# Side-chain replacements in a nanobody against an ASCH domain protein

The target was the ASCH domain-containing protein from Heyndrickxia ginsengihumi.

Target sequence: MKVISIRQPWVTLIALGEKEYETRSWQVKYRGILGIHASKNIDHKAFRDNAVSTILAKYGIKKAEELPTGVILAVCKLKACLKVEYQNDDHAILQTNHLITGKEFAFGDFSVGRYVWQLANVQQLPEMIEAKGKLGLWEYKES

Starting nanobody, numbered sequentially along the chain: QVQLQESGGGLVQAGGSLRLSCAASGNISSNNRNGWYRQAPGKEREFVAAIFSGGSTTYADSVKGRFTISRDNAKNTVYLQMNSLKPEDTAVYYCASGILYYWGQGTQVTVSS

A model of the two together, with the target as the first chain:
Amino acid sequence: MKVISIRQPWVTLIALGEKEYETRSWQVKYRGILGIHASKNIDHKAFRDNAVSTILAKYGIKKAEELPTGVILAVCKLKACLKVEYQNDDHAILQTNHLITGKEFAFGDFSVGRYVWQLANVQQLPEMIEAKGKLGLWEYKES
Amino acid sequence: QVQLQESGGGLVQAGGSLRLSCAASGNISSNNRNGWYRQAPGKEREFVAAIFSGGSTTYADSVKGRFTISRDNAKNTVYLQMNSLKPEDTAVYYCASGILYYWGQGTQVTVSS
């Protein structure tokens, strides 16, 4: 299974359906089933972001230590990988004229030239799978 | 697949106590988080309490000090001990497993004045 590692709280926001677009400096040709792995590395500054903390509070999540790390916690479909062509203070436009605004714009780095991975059909795993994260798009061996 | 079943709801006078139980058909400890939510008529579902795989707990401010969440991994069951109940605690109580992926059917709690 192809897997990507994402830092908390962003990976939890994906699992909750609150974040549908993952931003990266690199593109990917792969499409299909994608495992979502919670990195052991935590984005601590993101927990102080007002939009992030407000949404997490709906779920009773206040602190980084309340969230899983070092696990595959969801599976989704990698639907598209789109280049950022324009950005201002409140929105971005991707290739194919796809518009990113509001909450999604606040949840990523949409600097021109970066890539947006559109995630679909996110499903939390019934049981989280302990796994060491790797850089980039990596293979998890099921056995 | 995890299936959740709540029990222990009912009618109680203000100042009374109830203990809710949530029995799970799958291993609840592997999903990092188990929680209780409630929904009163005409209101949005709100967070009540959560317990995490490491044993830490968090509570809504409105129930802090009165409610206690606990988990028995051997019985695959999550509990909510509710003390000093108030009419404002009247709601359908739902248990949840994972990050809100699995939900129970709910159990009614009614607190009379």

Every structure and outcome described here was computed rather than measured.

## Trial 1: N32S + F52L

The first trial tested N32S + F52L, and predicted binding worsened. In the starting design, the initial baseline, binder Asn32 in CDR1 hydrogen-bonded to the backbone of target Glu66 and lay against target Pro68 and Met128. Binder Phe52 in CDR2 also met Glu66. Smaller side chains may have covered this patch less well, but the variant could not be placed reliably.

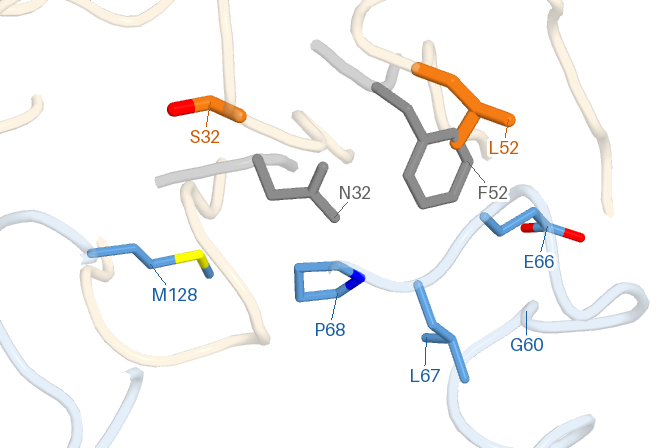
N32S + F52L near target Glu66, Pro68 and Met128, with old side chains gray, new ones orange and target residues blue. Here and below, any dashes link polar atoms that lie close in one sampled model; only those that persist from model to model count as bonds in the text.

## Trial 2: S30K + G98L + Y102F

With S30K + G98L + Y102F, the modelled interaction was undermined. Binder Ser30 had touched target Glu127, while in CDR3, Gly98 had no steady partner and Tyr102 rested on target Pro126. The replacements added charge and bulk and removed hydroxyl groups, effects that could not be separated. No dependable pose emerged.

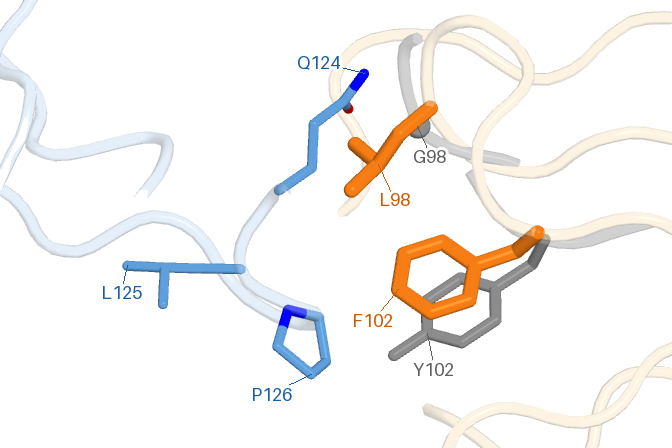
G98L + Y102F beside target Gln124, Leu125 and Pro126.

## Trial 3: Y101R

The computed verdict on Y101R was detrimental. Binder Tyr101 in CDR3 had leaned on target Gln124. A flexible, charged arginine may have been a poor substitute for that flat ring, although its own contacts remained uncertain.

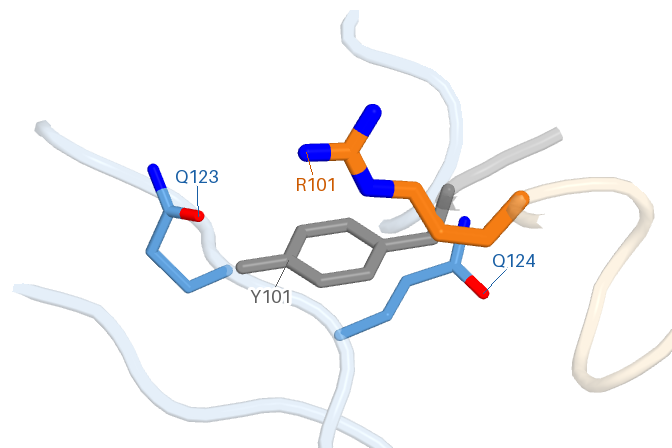
Y101R beside target Gln123 and Gln124.

## Trial 4: Y102D

The complex bearing Y102D was predicted to be far looser than the baseline. Aromatic rings stack well on proline, and binder Tyr102 had lain against target Pro126. The variant had no reliable pose, but a short, charged aspartate would offer little comparable surface.

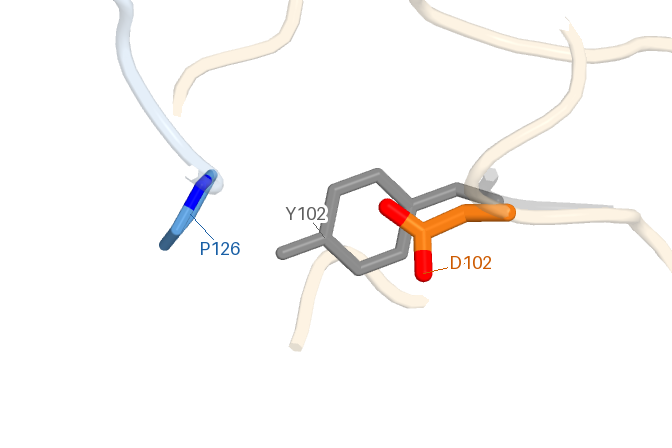
Y102D near target Pro126, with the variant laid onto the earlier design's pose.

## Trial 5: S30F + I99F + Y101F

With S30F + I99F + Y101F installed, the nanobody was expected to be a far inferior binder. Binder Ile99 in CDR3 had nestled against target Thr12 and Leu16, its backbone hydrogen-bonded to target Gln124. A rigid ring might have crowded this spot. However, the binder's contacts from Ser30 to target Glu127 and from Tyr101 to Gln124 were also at stake, and the new arrangement was unresolved.

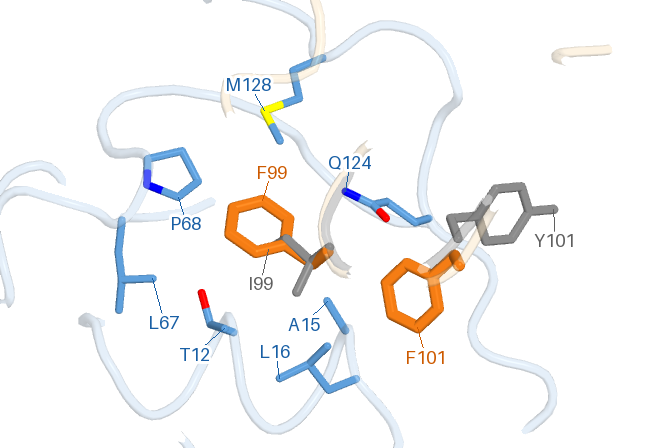
I99F + Y101F with target Thr12, Leu16, Pro68 and Gln124.

## Trial 6: R33G + F52P + L100V

Next came R33G + F52P + L100V, and predicted binding worsened greatly. Binder Arg33 in CDR1 had hydrogen-bonded to the backbone of target Tyr59, which binder Leu100 in CDR3 also touched, while binder Phe52 met target Glu66. Each side chain shrank, and glycine and proline may also have disturbed the loops. No trustworthy pose was available to distinguish these explanations.

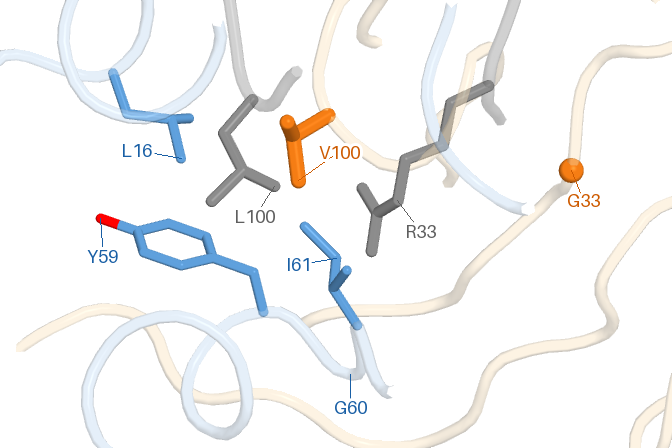
R33G + L100V near target Leu16, Tyr59 and Ile61.

## Trial 7: Y102P

Y102P weakened the modelled interaction. The variant's placement was uncertain, but proline, like aspartate earlier, removed the binder's aromatic ring from beside target Pro126, again suggesting that the ring mattered.

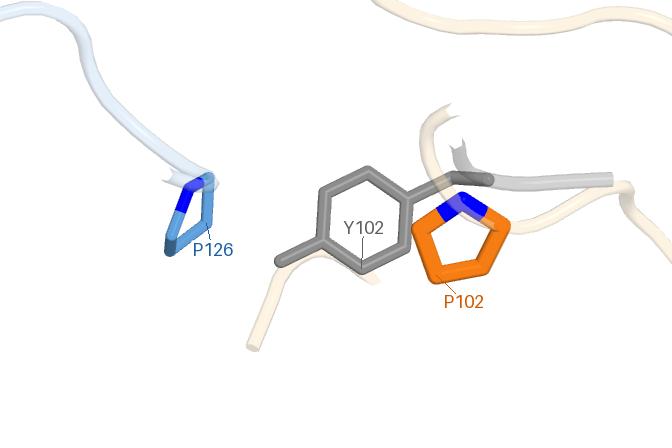
Y102P beside target Pro126.

## Trial 8: T58Y + Y101Q + Y102M

The prediction for T58Y + Y101Q + Y102M was strongly unfavorable. Binder Thr58 in CDR2 had only grazed target Gly60, Lys62 and Glu66. The variant, which had no convincing pose, added bulk there and removed the CDR3 rings facing target Gln124 and Pro126. Earlier single replacements made ring loss a plausible contributor.

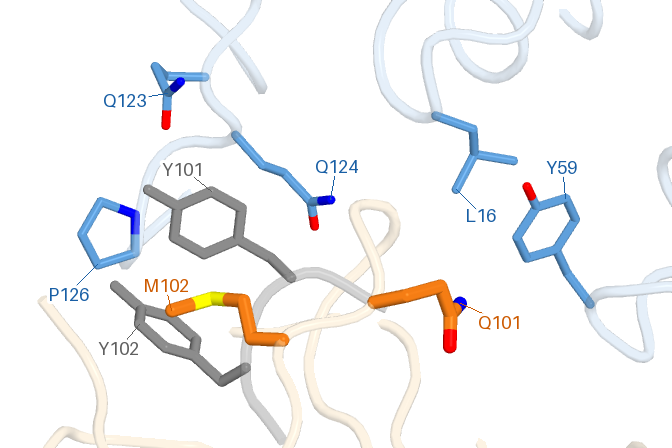
Y101Q + Y102M near target Gln123, Gln124 and Pro126.

## Trial 9: N32D + G98S + I99Q

The complex carrying N32D + G98S + I99Q was expected to be much looser, leaving the starting design as the baseline. Binder Asp32 could have repelled target Glu66, and binder Gln99 would have brought a polar amide toward target Leu16, where isoleucine had sat. Without a reliable pose, both explanations remained conjecture.

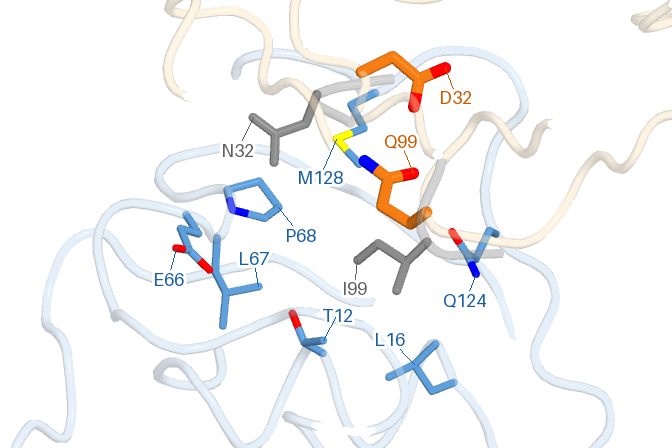
N32D + I99Q laid onto the earlier design's pose, near target Thr12, Leu16, Glu66 and Pro68.

## Trial 10: R33Y + L100P

With R33Y + L100P installed, the nanobody was predicted to be a far superior binder, and it became the baseline. Binder Tyr33 kept the hydrogen bond that arginine had made to the backbone of target Tyr59. Binder Pro100 still rested against Tyr59 and added a backbone hydrogen bond to target Gln124.

Elsewhere, binder Phe52 reached target Ile61, binder Thr58 bonded to the backbone of target Gly60, and binder Tyr101 met target Gln123. Framework Tyr37 lost its hydrogen bond to target Tyr59. Proline may have steadied CDR3 while tyrosine improved the fit, but neither replacement was tested alone.

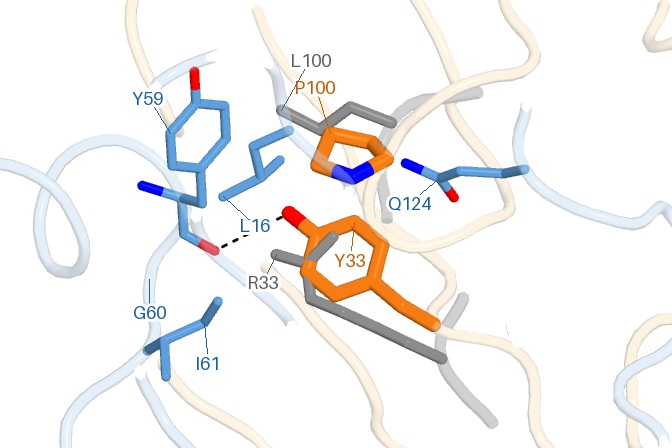
R33Y + L100P with target Tyr59, Gly60, Ile61 and Gln124.

## Trial 11: Y33T + F52Q + Y101N

This trial examined Y33T + F52Q + Y101N, and predicted binding fell sharply. Binder Tyr33 had bonded to target Tyr59, binder Phe52 had covered target Ile61 and Glu66, and binder Tyr101 had lain along target Gln123 and Gln124. Smaller polar groups probably lacked the reach and surface of these rings, though their positions could not be established.

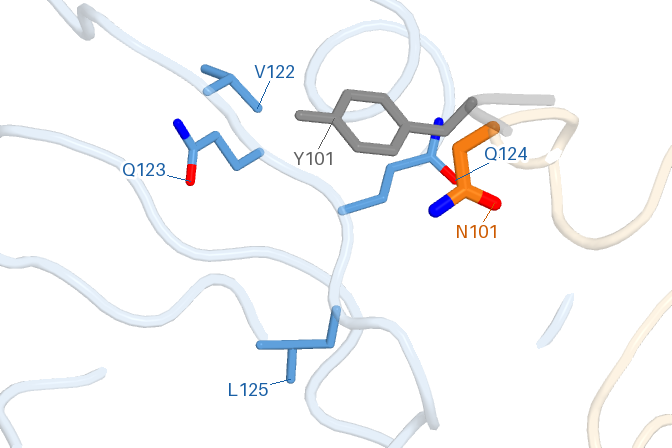
Y101N beside target Gln123 and Gln124.

## Trial 12: N32Y

N32Y reinforced the modelled interaction and was carried into the baseline. By this stage, binder Asn32 only brushed target Pro126 and Met128. Tyrosine settled against target Pro68 and Met128, suggesting that a broad ring suited this nonpolar patch better than a small amide.

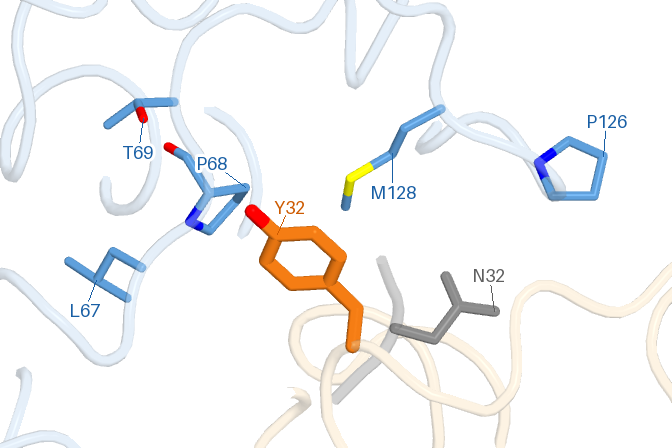
N32Y near target Pro68, Pro126 and Met128.

## Trial 13: S53R + T58N + I99L

The computed verdict on S53R + T58N + I99L was beneficial, and all three entered the baseline. Binder position 53 in CDR2 had no steady target contact before or after. Binder Asn58 kept threonine's bond to the backbone of target Gly60, and now lay against target Lys62 and hydrogen-bonded to target Glu66.

Binder Ile99 had by now shifted onto target Pro68 and Met128, and leucine preserved that packing and the backbone bond to target Gln124. The amide of Asn58, able to donate and accept hydrogen bonds, offered the most visible explanation, but its contribution was not isolated.

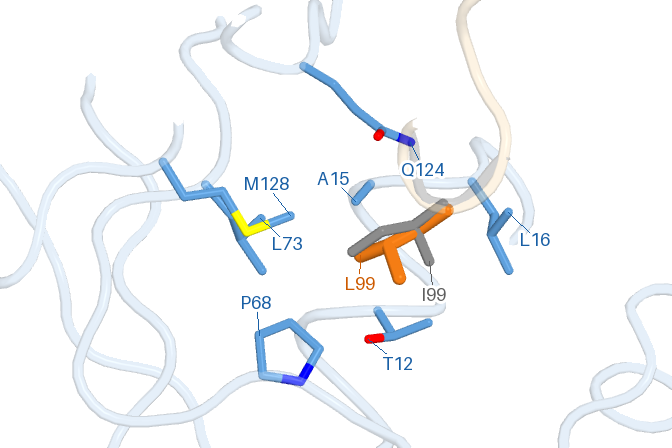
I99L among target Leu16, Pro68, Gln124 and Met128.

## Trial 14: Y102F

The complex bearing Y102F was predicted to be about as tight as the baseline, which kept its tyrosine. Binder Phe102 still lay against target Leu125 and Pro126 but lost tyrosine's hydrogen bond to the backbone of target Gln124. The bond from binder Pro100 to Gln124 also disappeared. The ring therefore seemed to matter more than its hydroxyl.

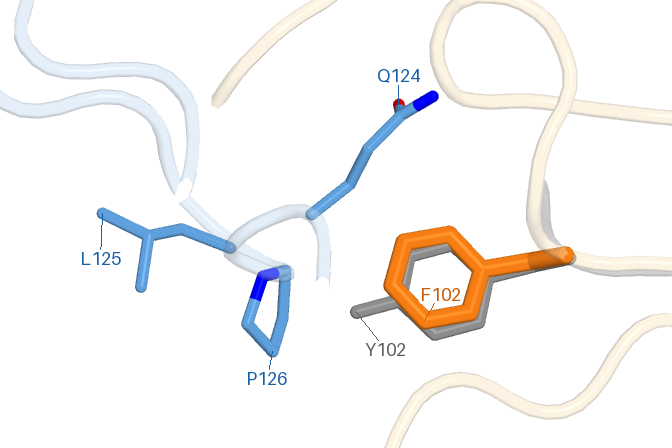
Y102F beside target Gln124, Leu125 and Pro126.

## Trial 15: P100G

With P100G installed, the nanobody was expected to be an inferior binder, and the baseline stood. Binder Pro100 had pressed against target Tyr59 and bonded through its backbone to target Gln124, whereas glycine merely grazed Tyr59. Lost packing and a more flexible loop probably outweighed a new salt bridge between binder Arg53 and target Glu130.

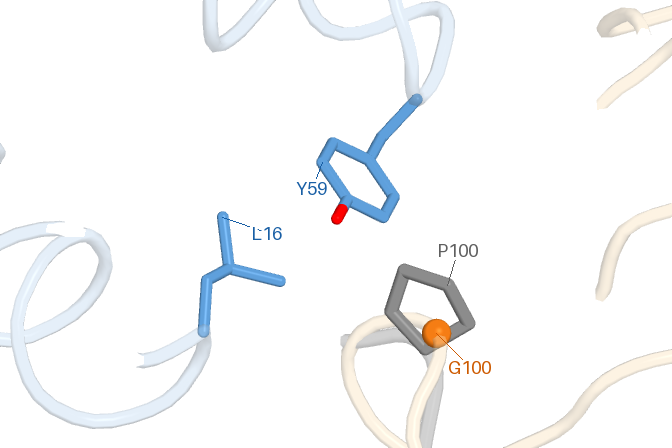
P100G near target Leu16 and Tyr59.

## The resulting design: N32Y + R33Y + S53R + T58N + I99L + L100P

The best design came from trial 13. Its predicted binding was far better than that of the start, and its interface was modelled with confidence.

Final sequence: QVQLQESGGGLVQAGGSLRLSCAASGNISSNYYNGWYRQAPGKEREFVAAIFRGGSTNYADSVKGRFTISRDNAKNTVYLQMNSLKPEDTAVYYCASGLPYYWGQGTQVTVSS

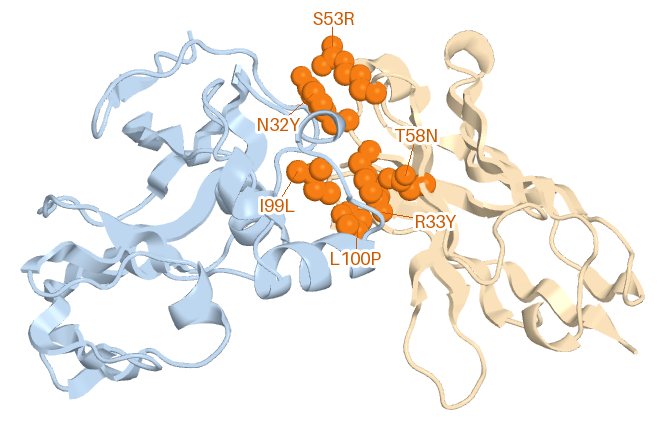
The whole final complex, with the target pale blue, the binder pale orange and side chains that differ from the start as orange spheres.

## What this target wanted from a binder

The predictions favored surrounding target Tyr59 with ring-shaped side chains: binder Tyr33 and Pro100, supported by framework Tyr37 and Phe47. Target Pro68 and Met128 suited an aromatic residue at binder position 32 and an aliphatic one at 99. In CDR2, Phe52 covered target Ile61 and Glu66, while Asn58 supplied hydrogen bonds to target Gly60 and Glu66. Along target Gln123 to Pro126, the models favored aromatic rings at binder positions 101 and 102, with the hydroxyl at 102 dispensable, alongside backbone hydrogen bonds from CDR3 to Gln124.

The clearest choices to avoid in the binder, on these predictions, were glycine at 100, arginine at 101, and aspartate or proline at 102. Shrinking Phe52 or placing phenylalanine or glutamine at 99 was disfavored only in combinations, so those warnings were less certain.